Interviewer: The target is the CAP domain-containing protein from Phytoactinopolyspora halotolerans: MEDRVVELTNDERRAHGCEDLHVDDRLHQAAQSHSDDMAERNYMSHTSPEGEGPGDRAEAAGYPRWSGENIAMGYTTAEAVVEGWMKSEGHRANILNCESAAIGVGVAEGDDGIYWTQLFGYE

The starting nanobody, numbered sequentially, is: QVQLQESGGGLVQAGGSLRLSCAASERSFKFAAMGWFRQGPGKEREFAAAISWSGSSTYYADSVKGRFTISRDNDKNTVYLQMNSLKPDDTAVYYCAALMGLDGYISPREEDYDYWGQGTQVTVSS

Computed backbone of the complex, before any changes:
């Protein structure tokens, strides 16, 4: 699922004239931790219950400059979630930010469905 | 679709009230935004109301604003449309729709909604 999200994200970027993103292990670690946490504690937010945001997670994983984050819950396929983000102006803007160079994706199955995190970086 | 089930439709006289319910049967709708759309005889389907998963944001079509109230009870996974001061022009099939959780996004556009109920008929007699 994660690799397919990256592939579909890059398909959208190429269609809009941006370069492909490369997978960064640190962004993946940060994104996976967030999806796991949302699934384990049953919340959906960029900010954890303790107040930690995408920047805090990226820094904890050793990544210096995140550029955006998309989250979702309830989609069951990579195709559906990427289509969903592209329908929303704010989420689409993160995908189509041509200054972003790297991506990490985290997918976690919770009791109530699948949680998705897509984290972008400048480097 | 068995995921969303509307109820509460029926026949009502003009000036009356009716409350529609939409039950979501799957837990995957937990963070979904919900909307009500309607299709009158010979008309295109149109937006009526939408509500965020938390209930903190609502949006109404101008044609129903002040008369309809959307609400939700997340403990019951149910969304309601309270319809007051009903007019014959409110006669339509009313559809419940879900926009899967994208963190606060709600929309009046029917193409943004991922799942749809079967619809419930509301008929307002003069």
């Amino acid at each position: 699922m994660e690799d397919r999200v990256v592939e579909l994200t890059n398909d959208e970027r190429r269609a809009h004239g941006c370069e492909d993103l490369h997978v960064d292990d640190r962004l993946h670690q940060a994104a996976q931790s967030h999806s796991d946490d949302m699934a384990e504690r049953n919340y959906m937010s960029h900010t954890s219950p303790e107040g930690e945001g995408p920047g805090d997670r990226a820094e904890a994983a050793g990544y210096p400059r995140w550029s955006g984050e998309n989250i979702a819950m309830g989609y069951t396929t990579a195709e559906a979630v990427v289509e969903g983000w592209m329908k929303s102006e704010g989420h689409r803007a993160n995908i189509l930010n041509c200054e972003s160079a790297a991506i990490g994706v985290g997918v976690a199955e919770g009791d109530d469905g699948i949680y998705w995190t897509q984290l972008f970086g400048y480097e | 679709q068995v995921q969303l089930q509307e109820s509460g439709g029926g026949l009502v006289q003009a000036g009356g009230s009716l409350r529609l319910s939409c039950a979501a049967s799957e837990r995957s709708f937990k963070f979904a935004a919900m909307g009500w759309f309607r299709q009158g005889p010979g008309k295109e389907r149109e937006f009526a109301a939408a509500i965020s998963w938390s209930g903190s944001s609502t949006y109404y079509a101008d044609s129903v604003k002040g008369r309809f109230t959307i609400s939700r009870d997340n403990d019951k996974n149910t969304v309601y449309l309270q319809m007051n001061s009903l007019k014959p022009d409110d006669t339509a099939v009313y559809y419940c729709a879900a926009l899967m959780g994208l963190d606060g996004y709600i929309s009046p556009r029917e193409e943004d909604y991922d799942y749809w109920g079967q619809g419930t008929q509301v008929t307002v007699s003069s």

Designer: All structures and binding outcomes here are computed, not measured.

Interviewer: What does mutating the binder's Asp114 to Tyr do?

Designer: Predicted affinity is lower. This CDR3 aspartate hydrogen-bonds to target Tyr75 and forms a salt bridge with target Lys87. Tyrosine removes the charge, and the mutant's placement becomes uncertain.

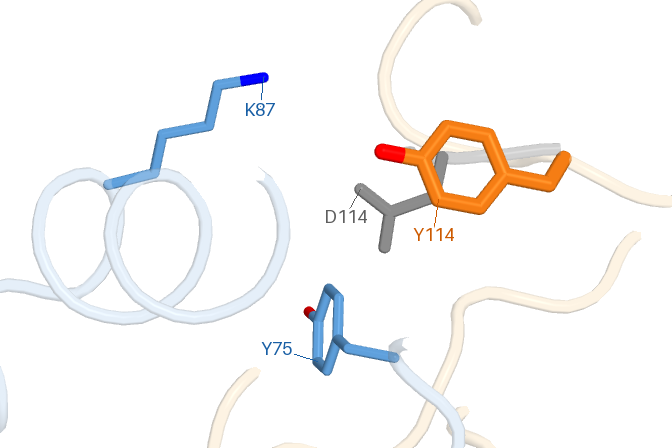
Asp114 to Tyr beside Tyr75 and Lys87, with the old side chain gray, the new one orange and target residues blue. Each close-up shows one of several predicted models, with close polar atoms joined by dashes; a bond that most other predictions lack is treated as absent in the text.

Interviewer: And Phe31 to Gly, in CDR1?

Designer: The calculation disfavors it. The ring lies against the target's Tyr43, Met44, Met73 and Tyr115. Glycine offers that hydrophobic patch no side chain, and no reliable binding mode emerges.

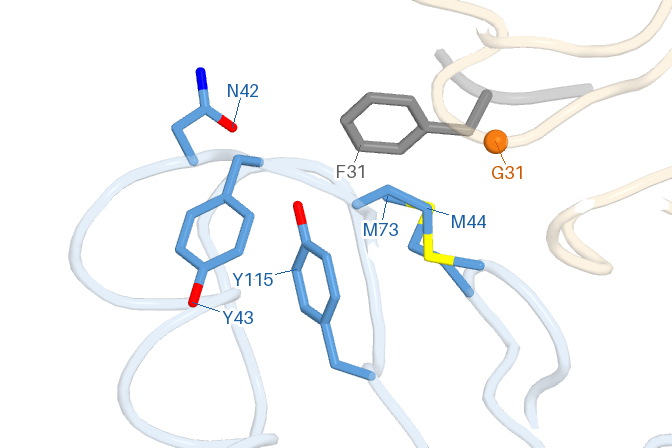
Phe31 to Gly near target Tyr43, Met44, Met73 and Tyr115.

Interviewer: What about Ser28 to Met with Leu99 to Met?

Designer: The predicted effect is negative. Ser28 makes a backbone hydrogen bond with target Asp112, while Leu99 only grazes target Tyr75. The mutant has no dependable placement, and neither mutation can be singled out.

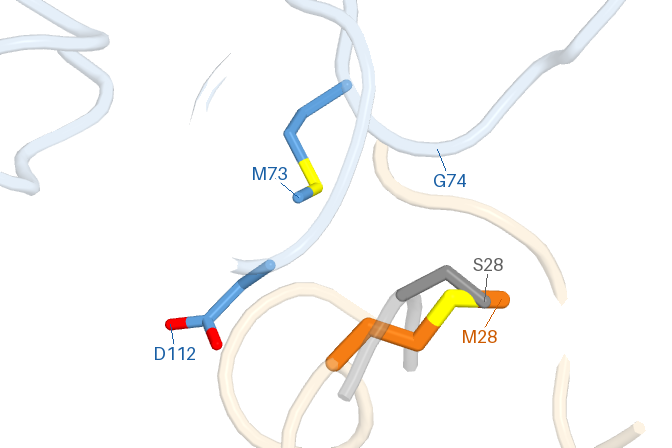
Ser28 to Met near target Met73, Gly74 and Asp112.

Interviewer: Leu102 to Ala?

Designer: That is predicted to be harmful. The CDR3 leucine rests against target Tyr75 and Gly84, its backbone hydrogen-bonding to His91. Alanine is probably too short to fill that space, and the complex becomes uncertain.

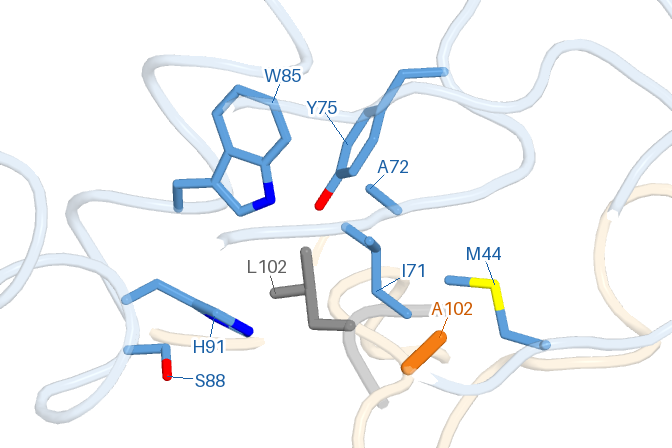
Leu102 to Ala near target Tyr75, Trp85 and His91.

Interviewer: How about Met100 to Glu with Tyr105 to Gly?

Designer: The pair is inferior by the score. Met100 covers target Gly74 and Tyr75, and Tyr105 touches target Ser88. Charging the first or stripping the second could be responsible, but the mutant's placement is too doubtful to say.

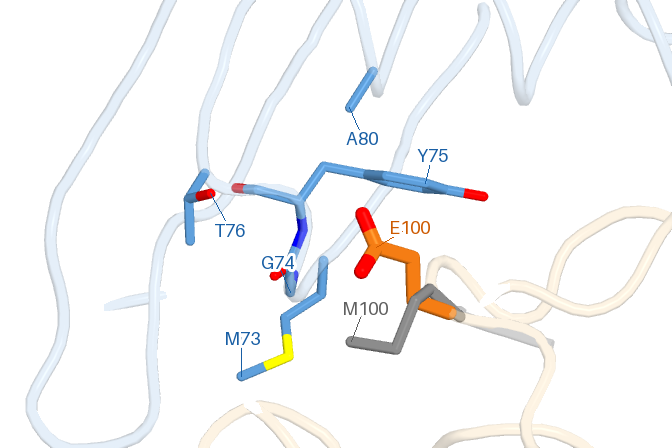
Met100 to Glu, laid onto the earlier design's pose, near target Gly74 and Tyr75.

Interviewer: And Leu102 to Gln with the binder's Asp112 to Glu?

Designer: Predicted affinity is higher, so this becomes the template. Where leucine offered a nonpolar side chain, glutamine hydrogen-bonds to target Tyr75, His91 and the Gly84 backbone, and lies against Trp85. Glu112 gives up a backbone hydrogen bond to target Lys87, and Tyr105 leaves Ser88. The amide plausibly suits this partly polar site, but the two mutations share the credit.

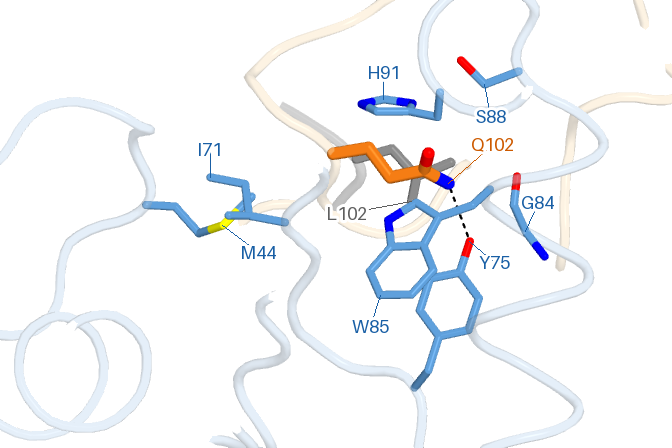
Leu102 to Gln among target Tyr75, Gly84, Trp85 and His91.

Interviewer: What does Gly101 to Phe do?

Designer: The predicted effect is strongly negative. The glycine's backbone hydrogen-bonds to that of target Met73. With the ring added to this template, no trustworthy pose appears, so the contacts give no explanation.

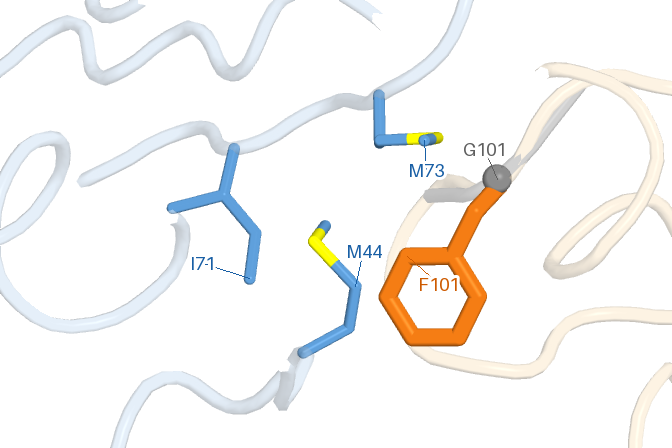
Gly101 to Phe near target Met44, Ile71 and Met73.

Interviewer: And Asp114 to Arg?

Designer: Predicted affinity is much lower, with no reliable placement. A positive charge replaces the partner of target Lys87. Taken with the tyrosine mutant, this suggests that the carboxylate's bonds to Lys87 and Tyr75 matter.

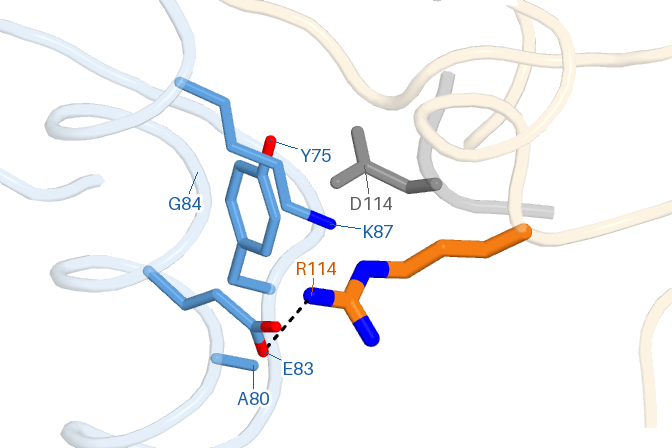
Asp114 to Arg near target Tyr75 and Lys87.

Interviewer: What about Ser28 to Arg?

Designer: The calculation favors it, and it joins the template. Arginine keeps serine's contact with target Gly74 and its backbone bond to target Asp112. It also reaches Thr76 and hydrogen-bonds to the Gly74 backbone, so its length and polar tip probably both help.

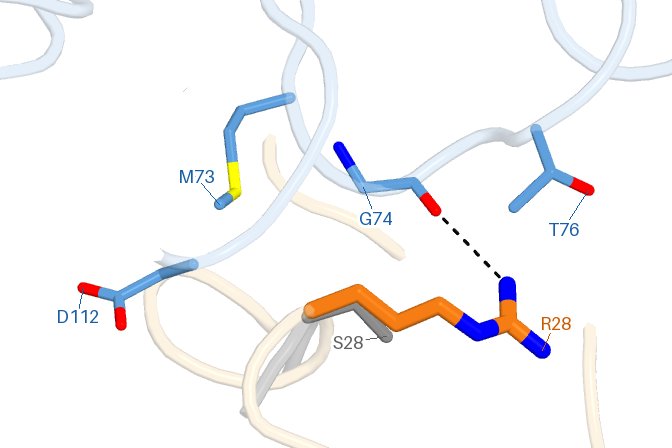
Ser28 to Arg beside target Gly74, Thr76 and Asp112.

Interviewer: The binder's Glu111 to Gly?

Designer: It is predicted to be harmless, with no clear gain, so the template stays. Either residue only brushes target Lys87. The binder's Asp103 gains a hydrogen bond to target His91, to no apparent benefit.

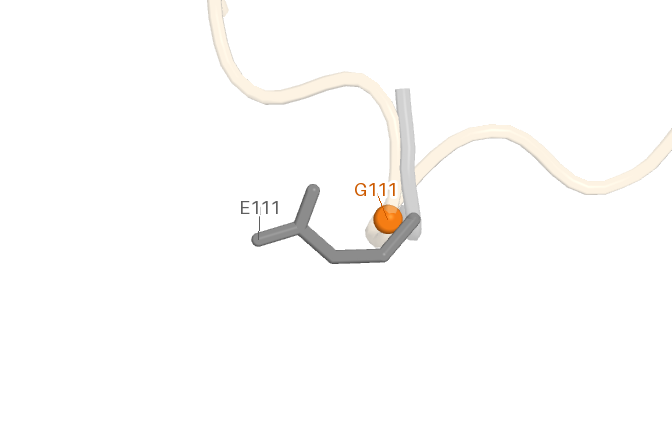
Glu111 to Gly, with no target residue close enough to be drawn.

Interviewer: And Gln102 to Ala?

Designer: The calculation disfavors it. Glutamine's bonds to target Tyr75, Gly84 and His91 vanish, and alanine makes no lasting contact. Neighboring Gly101 also loses its backbone bond to target Met73. As with leucine, shortening this side chain seems to cost useful reach.

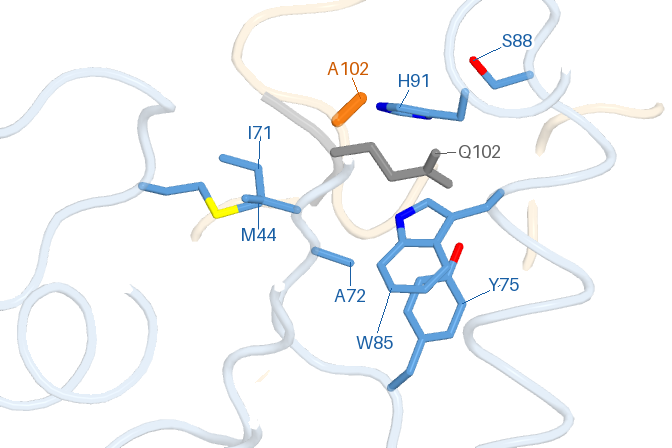
Gln102 to Ala near target Tyr75, Trp85 and His91.

Interviewer: How does Gly101 to Asn fare?

Designer: It is inferior by the score. Asparagine keeps the backbone bond to target Met73 and adds contact with Met44, and Asp103 bonds to target His91. However, Phe31 loses target Tyr43, which may outweigh those gains.

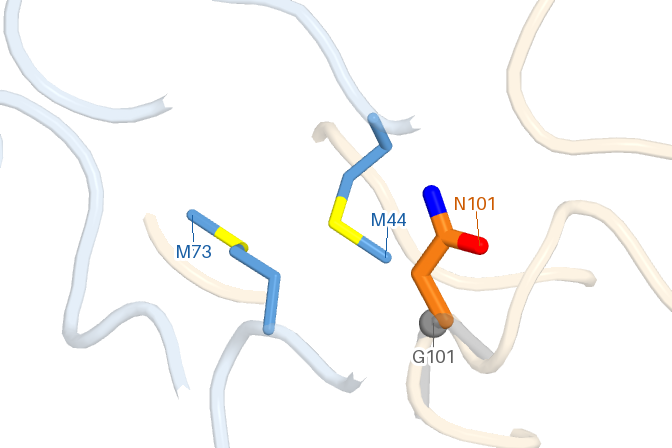
Gly101 to Asn beside target Met44 and Met73.

Interviewer: What about Gly101 to Phe on the template containing Arg28?

Designer: Predicted affinity is much higher, and this becomes the template. The ring settles against target Gly84, Trp85, Ser88 and His91, and Met100 takes over the backbone bond to Met73. Gln102 gives up its bonds to Tyr75 and Gly84. In CDR1, Lys30 and Phe31 reach target Asn42, while Phe31 leaves Met73.

The loop apparently shifts to seat the ring by the target's helix. Only Arg28 distinguishes this from the earlier Phe101 mutant. It may steady the arrangement, though the contacts don't establish how.

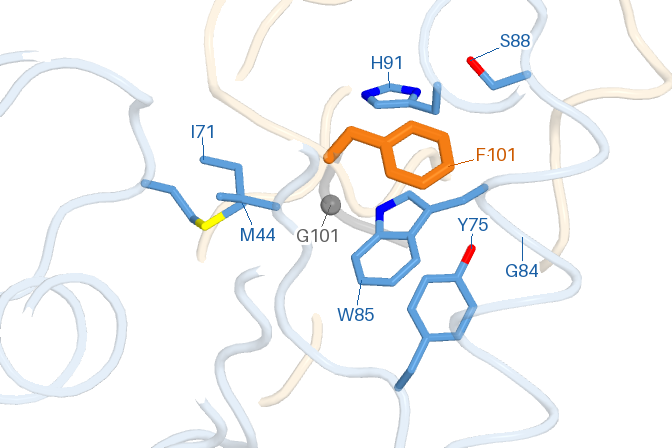
Gly101 to Phe among target Gly84, Trp85, Ser88 and His91.

Interviewer: And Phe31 to Trp with the binder's Tyr115 to Asn?

Designer: The pair is predicted to be very harmful. Phe31 sits against the target's Asn42, Tyr43, Met44 and Tyr115, while the binder's Tyr115 leans on target Tyr75. The mutant cannot be placed reliably. Either a crowded tryptophan or the lost tyrosine ring could be responsible.

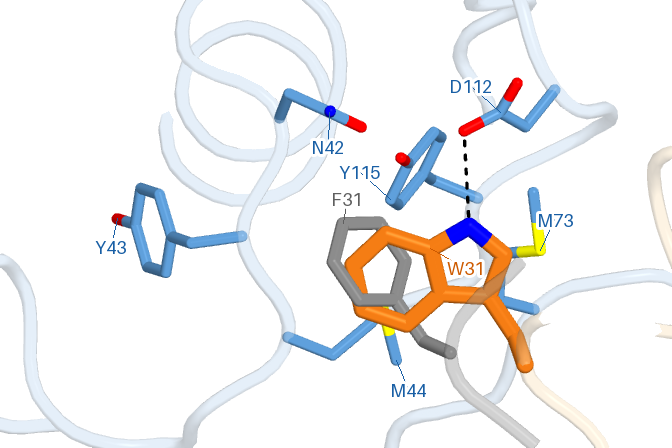
Phe31 to Trp near target Asn42, Tyr43, Met44 and Tyr115.

Interviewer: Phe101 to Tyr?

Designer: The calculation strongly disfavors it. The ring leaves the site by target Trp85 for Met44 and Ile71, hydrogen-bonding to the Met44 backbone. Gln102 regains its earlier bonds, but Met100 loses its bond to Met73 and CDR1 loses Asn42. The phenylalanine site seems not to accommodate the hydroxyl.

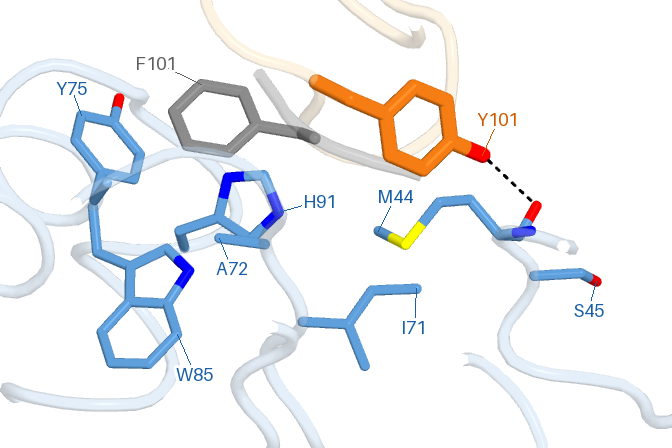
Phe101 to Tyr near target Met44, Ile71 and Trp85.

Interviewer: What about Phe101 to Val with Arg109 to Lys?

Designer: This mutant is far inferior by the score. Valine still touches target Gly84, Trp85 and His91, but trades Ser88 for Tyr75. Lys109 scarcely reaches target Glu89, which arginine lay against. Met100 loses its bond to target Met73, and Gln102 its contact with His46. Valine may fill the site poorly, but the two effects cannot be separated.

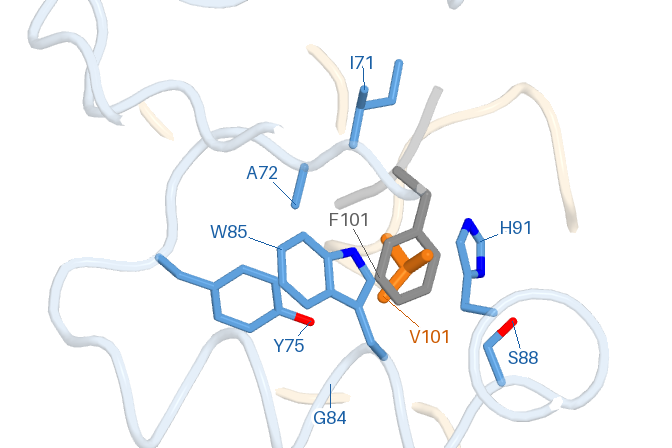
Phe101 to Val near target Tyr75, Gly84, Trp85 and His91.

Interviewer: And Tyr105 to His?

Designer: The predicted effect is negative. In this template, tyrosine hydrogen-bonds to target Ser88 and rests on His91. Histidine, probably too short, holds neither. Some contacts form elsewhere, but those from CDR1 to Asn42 and from Met100 to Met73 are lost.

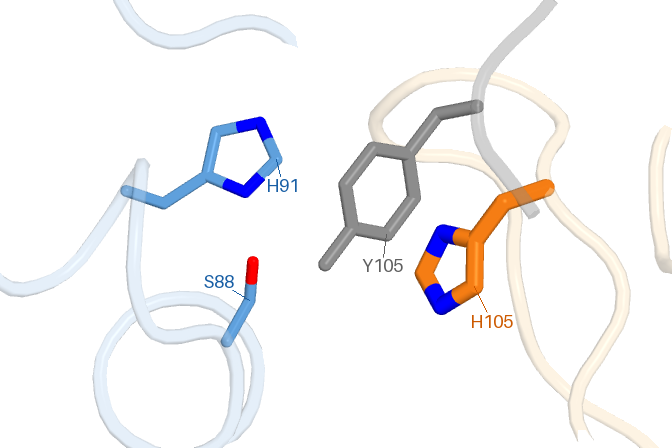
Tyr105 to His near target Ser88 and His91.

Interviewer: Which design comes out best overall?

Designer: The template carrying Ser28 to Arg, Gly101 to Phe, Leu102 to Gln and Asp112 to Glu. Its predicted affinity is far above the starting design's, and its interface is modelled with confidence.

Its sequence is: QVQLQESGGGLVQAGGSLRLSCAASERRFKFAAMGWFRQGPGKEREFAAAISWSGSSTYYADSVKGRFTISRDNDKNTVYLQMNSLKPDDTAVYYCAALMFQDGYISPREEEYDYWGQGTQVTVSS

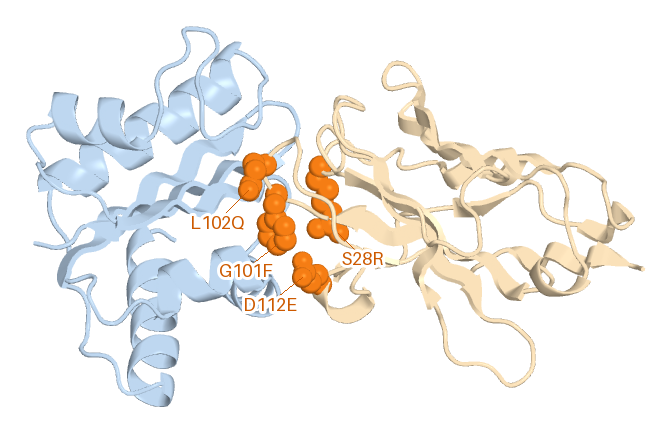
The final complex, with the target pale blue, the binder pale orange and side chains that differ from the start as orange spheres.

Interviewer: So what does this target want from a binder?

Designer: In CDR1, the predictions favor arginine at 28, reaching the target's Gly74 backbone, and phenylalanine at 31, against its Tyr43 and Met44. Arg27 and Lys30 flank target Asp112.

In CDR3, they favor phenylalanine at 101 beside target Trp85 and His91, provided Arg28 is present. Met100 bonds to the target's Met73 backbone, and a longer side chain at 102, here glutamine, reaches His46, Ile71 and His91. Tyrosine suits 105, bonding to target Ser88, and aspartate suits 114, pairing with target Lys87 and Tyr75.

The predictions argue against glycine at 31, alanine at 102, tyrosine or asparagine at 101, histidine at 105 and loss of the negative charge at 114.